# Side-chain swaps in a nanobody against a YdhG-like protein

The target was a YdhG-like domain-containing protein from Corynebacterium: MAARRTPEQKVADNLAMAREKMDSWPTPYPEVARQLHEAVMAVDDGLQARLWYGGVGYARSHSDPVLLFYRVDEDLMSVGVTERSNITAEGPSQLTEAAWYLHAEQAPVTDATIEHVQAIVRRAGDDVRIP

The starting binder was a nanobody of 125 residues: QVQLQESGGGTVQPGGSLKLSCSAAPEPGIRIVAMGWFRQAPGQEREFVAGILLRFGFTYYADSVKGRFTISRDNAMNAVYLQMNSVKAEDTAVYYCAATERDGTGDSPSDYAYWGQGTQVTVSS

Predicted starting complex, target first:
């Protein structure tokens, strides 16, 4: 009996569970999360979403470390990158900008918010596929 | 290649409290990224209870224990704790500590490579 999931099945299952997690968050975050997901995938459709320790994470494959994540705790969304991303310090500061709070009172979030997330995705990945 | 030791199990009355401990002894070169607690009652599958992503300190819980149990860690000791409050008869089970060096979802037994031998928690009057 060798009923192992294929990599494609794992990716699809992981995405389904991530979407279920997004839908579980308080309003307006389910729709905000769907917007962020679309924004991420528009920059790099090779990234794969999964549940990640109570939030949603994006990685290059189902077995690779998460590079970018978001999660909702106590009605506040956090967006961040991990140390496994390619983001480095800008300018003379040695600090890497790696985490942001998203204060969304209503959906949809602004175009500026979407553009900011997409800029983060571009900086975080070293294998970005641009359409 | 990671030794896990649980302690703190025992008998507790309904509504009472108990604190479980788990210490990890990884071999050199092994970095534990997450630890968690699972439990198994007789005739049931092992189920997720609580977990922590160590680098970020993110905690997460099964719905059945949310608000009653708290996971915490001691980085200096490579240890995690499960504070169990307001325990119910349904919490009776063998509790297992688990650890992983790989990034996963965090709530599946298959995400974890290393397991303790378990400690019994019995909720009874």

The site centered on the target's Arg50, Leu51 and Trp52, in a strand, and the adjoining loop residues Tyr53 and Gly54. Initially, the nanobody's Ala34 in CDR1 and Leu53, Phe56, Phe58 and Tyr60 in CDR2 gathered around the two aromatic residues, while its Arg55 paired with target Glu83. From CDR3, Asp103 reached target Arg50, and Thr105 lay against Leu51.

Residues are numbered sequentially along each chain, without an antibody numbering scheme. All structures, and all verdicts on whether a swap strengthened, weakened or preserved binding, came from computation rather than measurement. Each variant was built from and compared with the current lead, the best design up to that point.

## L53F/D103S

Predicted affinity fell sharply with L53F/D103S, and the variant could not be placed reliably on the target. Binder Asp103 had formed a salt bridge with target Arg50, hydrogen-bonded to Trp52 and the Val66 backbone, and rested against Trp52 and Pro65. Serine is shorter and cannot supply the charge. Phenylalanine also added bulk where binder Leu53 had met target Trp52 and Tyr53, so either swap could have been responsible.

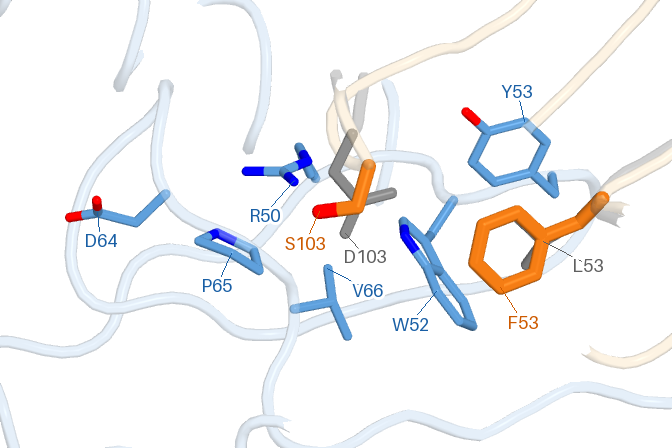
L53F/D103S laid onto the starting pose near target Arg50, Trp52 and Tyr53, with old side chains gray, new ones orange and target residues blue. In every panel, a dashed line is a polar contact in that particular model; the discussion ignores those that don't recur across predictions.

## Y60V/G106K

The pair Y60V/G106K brought a large fall in predicted affinity and left no dependable model of the complex. The binder's Tyr60 had covered target Tyr53 and Gly54, a span that valine would struggle to match. Lysine put a long, charged chain where Gly106 had only grazed target Tyr53. The two effects could not be separated.

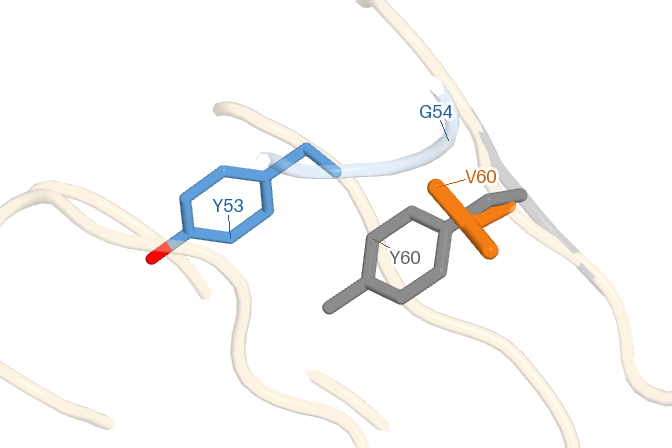
Y60V superimposed on the starting pose, beside target Tyr53 and Gly54.

## L53K/G106P

With L53K/G106P, predicted affinity fell steeply, and the binding geometry became uncertain. Lysine may have carried a poorly solvated charge into binder Leu53's place against target Trp52 and Tyr53. Alternatively, proline may have denied CDR3 a backbone conformation that glycine allowed.

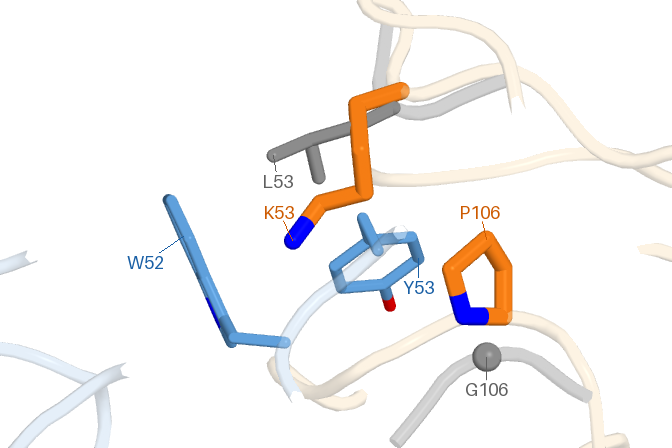
L53K/G106P overlaid on the starting pose, with target Trp52 and Tyr53.

## F58Y/T105R/G106D

Combining F58Y/T105R/G106D sent predicted affinity far below that of the current lead, with no trustworthy arrangement of the partners. Binder Phe58 had sat against target Trp52, Phe69 and Arg71, and its ring now bore a hydroxyl. Thr105, which had touched target Leu51, became a large cation, and neighboring Gly106 became an anion. This variant alone could not show which change mattered.

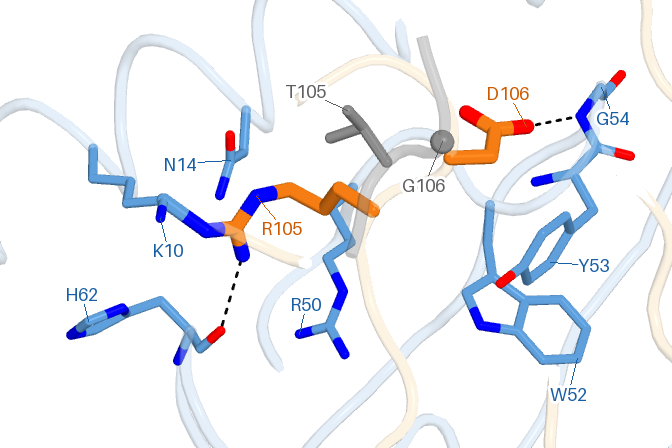
T105R and G106D, with target residues including Asn14, Arg50, Trp52 and Tyr53.

## F58I/T105I

Predicted affinity again fell a long way under F58I/T105I, which yielded no convincing complex. Isoleucine kept binder position 58 hydrophobic but lacked the flat face that phenylalanine had offered target Trp52, Phe69 and Arg71. At position 105 it replaced threonine's hydroxyl with hydrocarbon near target Leu51. Loss of the ring was a plausible cause, though it was not isolated.

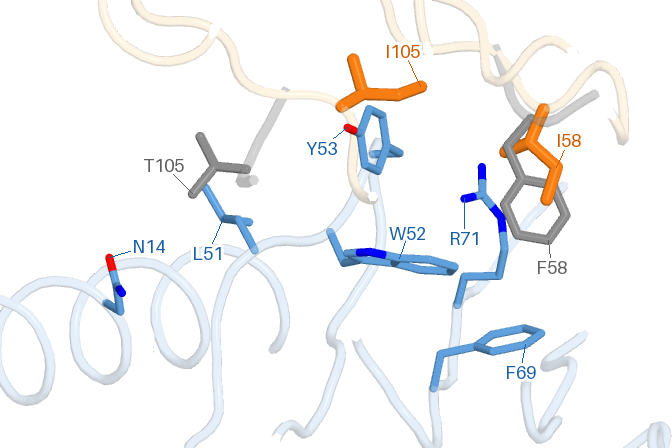
F58I/T105I placed on the starting pose, among target Leu51, Trp52, Phe69 and Arg71.

## A34I

The single swap A34I caused predicted affinity to fall heavily, and the nanobody's placement was no longer secure. Its Ala34 had touched target Tyr53 with only a methyl group. Isoleucine, which branches close to the backbone, probably needed more room than the ring left.

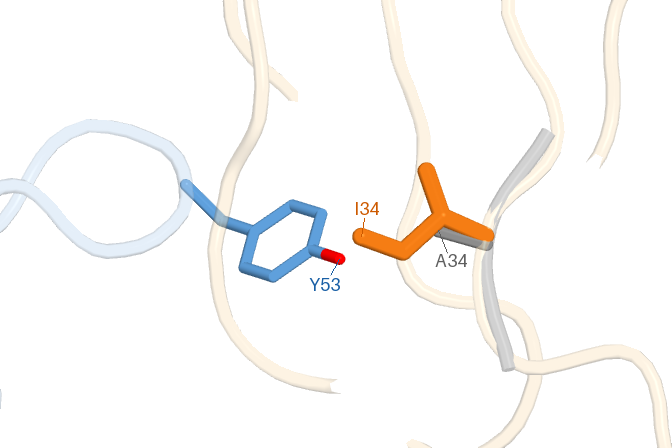
A34I mapped onto the starting pose, next to target Tyr53.

## A34L

A34L likewise produced a large fall in predicted affinity, without a credible bound structure. Leucine branches one carbon farther out than isoleucine, yet that did not help the binder accommodate target Tyr53. The shared outcome pointed to size as the likely obstacle, and the starting design remained the current lead.

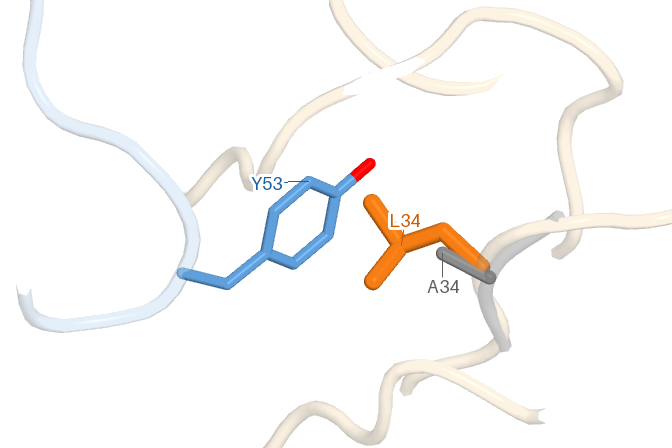
A34L laid onto the starting pose, next to target Tyr53.

## R55S/T105M

Predicted affinity rose with R55S/T105M, which became the current lead. Binder Met105 kept threonine's contact with target Leu51 and its backbone-to-backbone hydrogen bond with Tyr53, and also reached Met17 in a target helix. The binder's Gly104 gained a backbone hydrogen bond to target Tyr53. Ser55, meanwhile, made no lasting contact, so the salt bridge to target Glu83 was gone.

Methionine's long, flexible, nonpolar chain seemed well suited to the surface between Leu51 and Met17, although neither swap was tested alone. The design could evidently improve without that salt bridge.

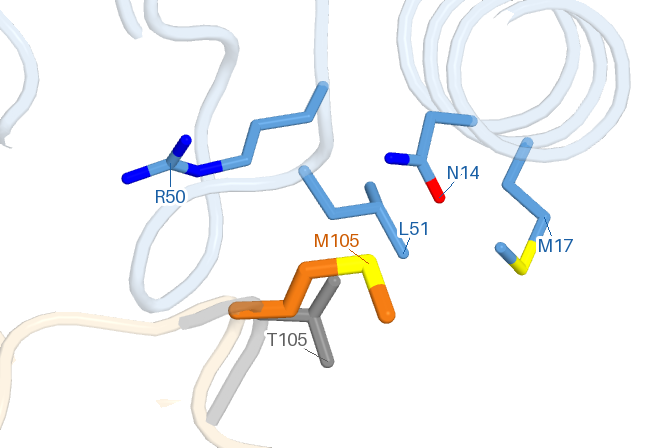
T105M, with target Asn14, Met17, Arg50 and Leu51.

## D107E

Adding D107E made predicted affinity rise further, and the swap was carried forward. Binder Asp107 had only brushed target Leu51, whereas glutamate settled against it. Since the charge was unchanged, the benefit may have come from the extra methylene, which gave more reach and a little more nonpolar surface.

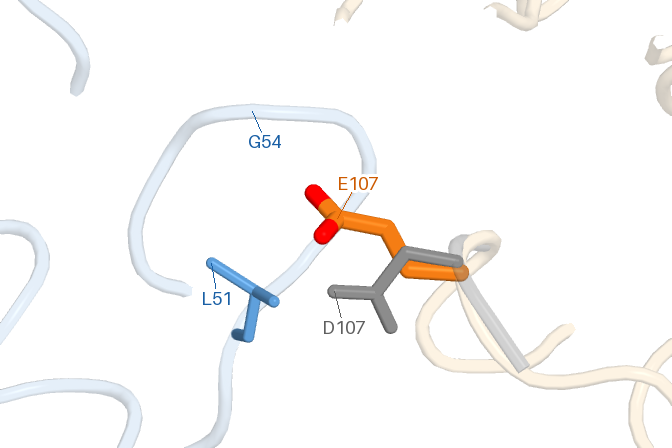
D107E, beside target Leu51 and Gly54.

## L53H

L53H left predicted affinity essentially unchanged and was not retained. Binder His53 still touched target Tyr53 but lost leucine's contact with Trp52, and the binder's Asp103 also stopped resting against Trp52. A compact polar ring was thus tolerated here, though the contacts did not explain why these losses cost so little.

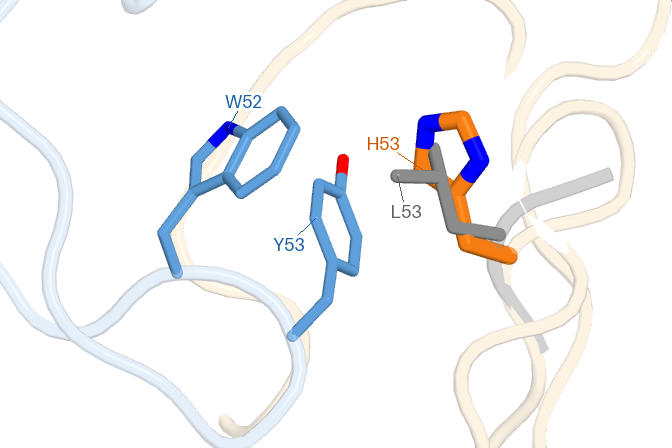
L53H, with target Trp52 and Tyr53.

## F58Y

On its own, F58Y made predicted affinity fall sharply, leaving the mode of binding in doubt. The only addition was a hydroxyl on the binder ring that had nestled among target Trp52, Phe69 and Arg71. That group may have been crowded, or buried without a hydrogen-bond partner. The swap could also have accounted for the fall with F58Y/T105R/G106D, although that did not clear its two companions.

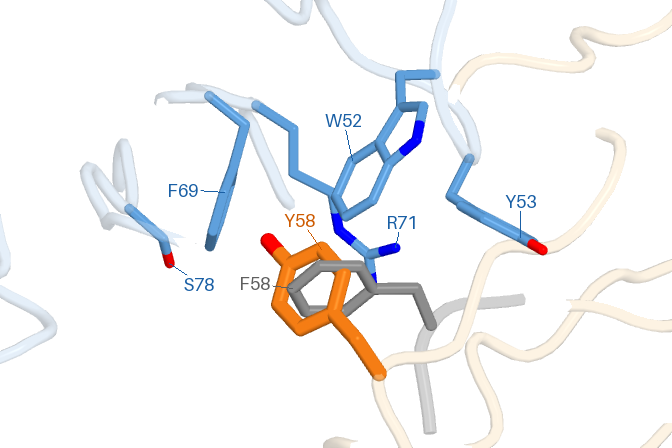
F58Y, among target Trp52, Tyr53, Phe69, Arg71 and Ser78.

## L53M

Predicted affinity held about level with L53M, so the current lead kept its leucine. Binder Met53 touched both target Trp52 and Tyr53, as leucine had, while the binder's Asp103 lost its contact with target Pro65. Together with the histidine result, this suggested some latitude for uncharged side chains of moderate size.

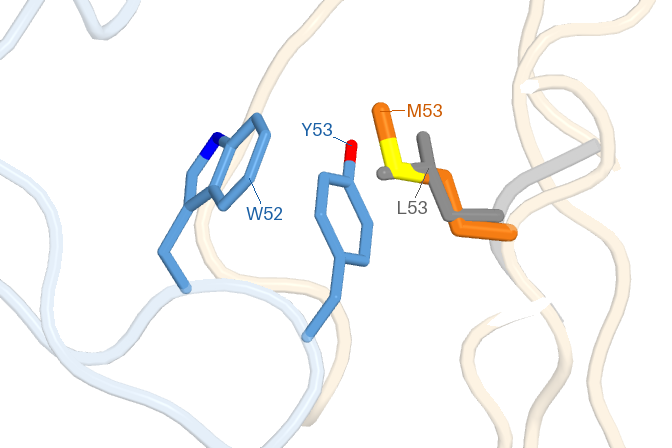
L53M, with target Trp52 and Tyr53.

## F58E

A steep fall in predicted affinity followed F58E, and no reliable bound orientation emerged. Glutamate at binder position 58 might in principle have paired with target Arg71, but it removed the ring and brought charge toward Trp52 and Phe69. As with tyrosine, the result suggested that this spot favored an unadorned nonpolar ring.

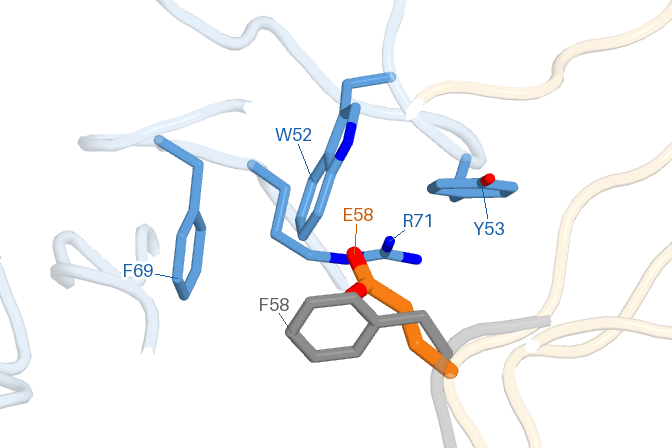
F58E overlaid on the earlier design's pose, near target Trp52, Phe69 and Arg71.

## I30V/T100S/E101D

The triple swap I30V/T100S/E101D gave a rise in predicted affinity and became the current lead. None of these binder positions, one in CDR1 and two in CDR3, touched the target consistently before or after, so the contacts offered no explanation. Each side chain lost one carbon while keeping its chemical character. That may have helped the loops settle, but no single swap could be credited.

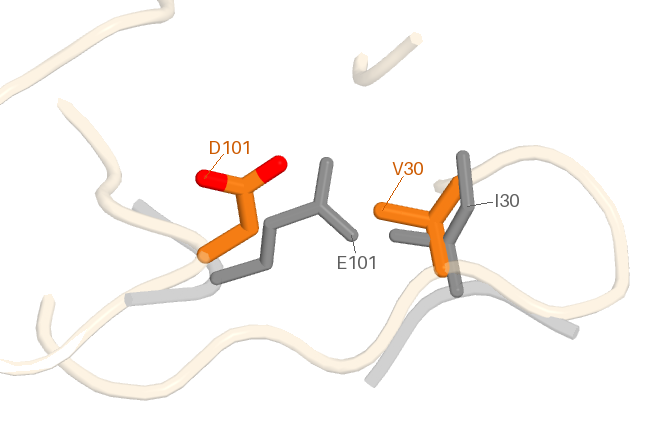
I30V and E101D, with no target residue close enough to be drawn.

## A34D

With A34D, predicted affinity fell far, and the complex could not be modeled with confidence. Aspartate placed both extra bulk and a charge where the binder's methyl group had met target Tyr53. Like isoleucine and leucine, it was larger than alanine, which strengthened the inference that space was tight.

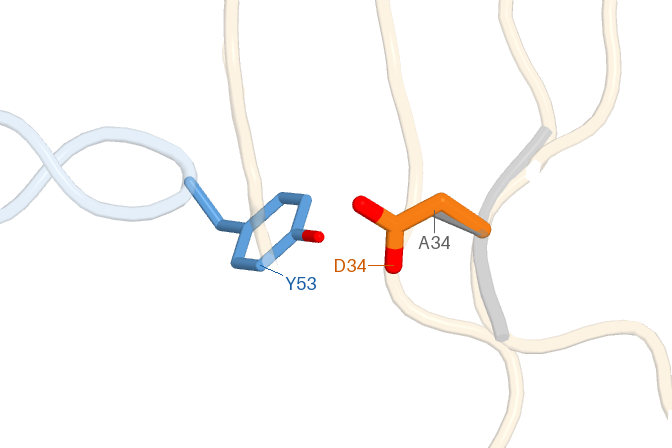
A34D superimposed on the earlier design's pose, next to target Tyr53.

## T59N/Y60F

T59N/Y60F made little difference to predicted affinity and was not adopted. Binder Asn59 preserved the backbone hydrogen bond to target Arg71 that Thr59 made in the current lead, as suits an interaction that does not use the binder's side chain. Phe60 covered target Tyr53 and Gly54 just as tyrosine had, suggesting that the hydroxyl was dispensable.

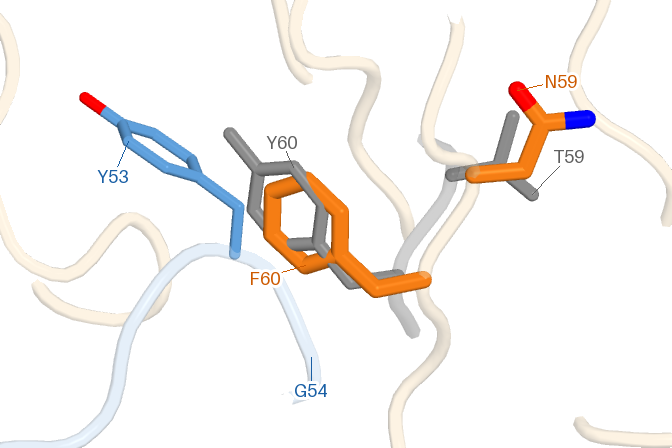
T59N/Y60F, with target Tyr53 and Gly54.

## T59V/Y60W/G104K

Predicted affinity fell greatly with T59V/Y60W/G104K. Yet binder Val59 and Lys104 kept their backbone hydrogen bonds to target Arg71 and Tyr53, respectively, and Trp60 still lay against target Tyr53 and Gly54. The contacts therefore did not account for the loss. The larger ring, the replacement of a flexible glycine by a charged residue, or the valine could each have contributed.

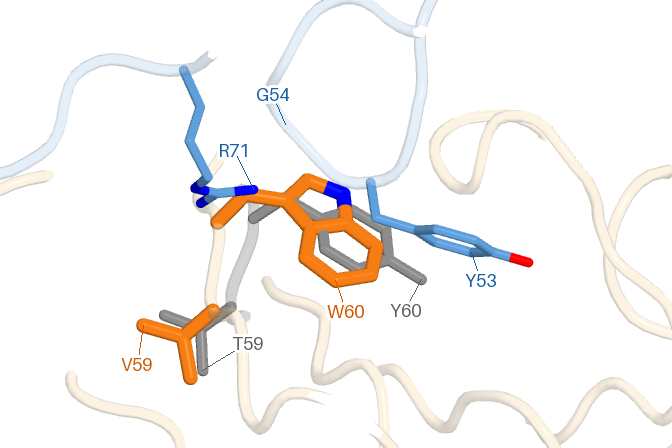
T59V and Y60W, with target Tyr53, Gly54 and Arg71.

## The final design

The best design overall carried I30V/R55S/T100S/E101D/T105M/D107E: QVQLQESGGGTVQPGGSLKLSCSAAPEPGVRIVAMGWFRQAPGQEREFVAGILLSFGFTYYADSVKGRFTISRDNAMNAVYLQMNSVKAEDTAVYYCAASDRDGMGESPSDYAYWGQGTQVTVSS

Its predicted affinity was far above that of the starting nanobody, although confidence in the modeled interface was only moderate. In this model, binder Met105 touched target Asn14 and Arg50 as well as Met17 and Leu51, and binder Phe56 met target Trp52, Phe69 and Thr82.

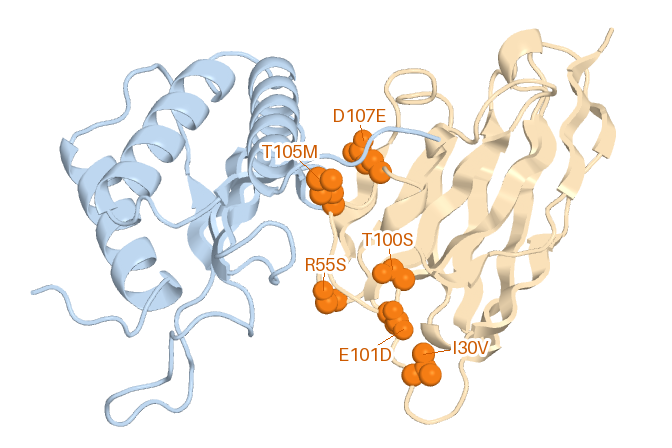
The whole final complex, with the target pale blue, the binder pale orange and side chains that differ from the start shown as orange spheres.

## What the target wants from a binder

The predictions favored a close, largely nonpolar fit around target Trp52 and Tyr53. On the binder, that meant a small alanine at 34, phenylalanine at 58, and tyrosine or phenylalanine at 60, with Phe56 present but never varied. Position 53 accepted leucine, methionine or histidine. Larger residues at 34 and tyrosine or glutamate at 58 were the clearest things to avoid, since each lowered predicted affinity greatly on its own.

In CDR3, the favored designs kept Asp103 opposite target Arg50 and backbone hydrogen bonds from positions 104 and 105 to target Tyr53. They also had a long, flexible methionine at 105 and glutamate at 107, near target Leu51. The salt bridge to target Glu83 was expendable, and slightly shorter side chains at binder positions 30, 100 and 101 helped as a group.

Replacing the binder's Asp103, Gly104 or Gly106, putting phenylalanine or lysine at 53, or using valine or tryptophan at 60 occurred only in combined swaps with much lower predicted affinity. Those changes called for caution, although their individual costs remained unknown.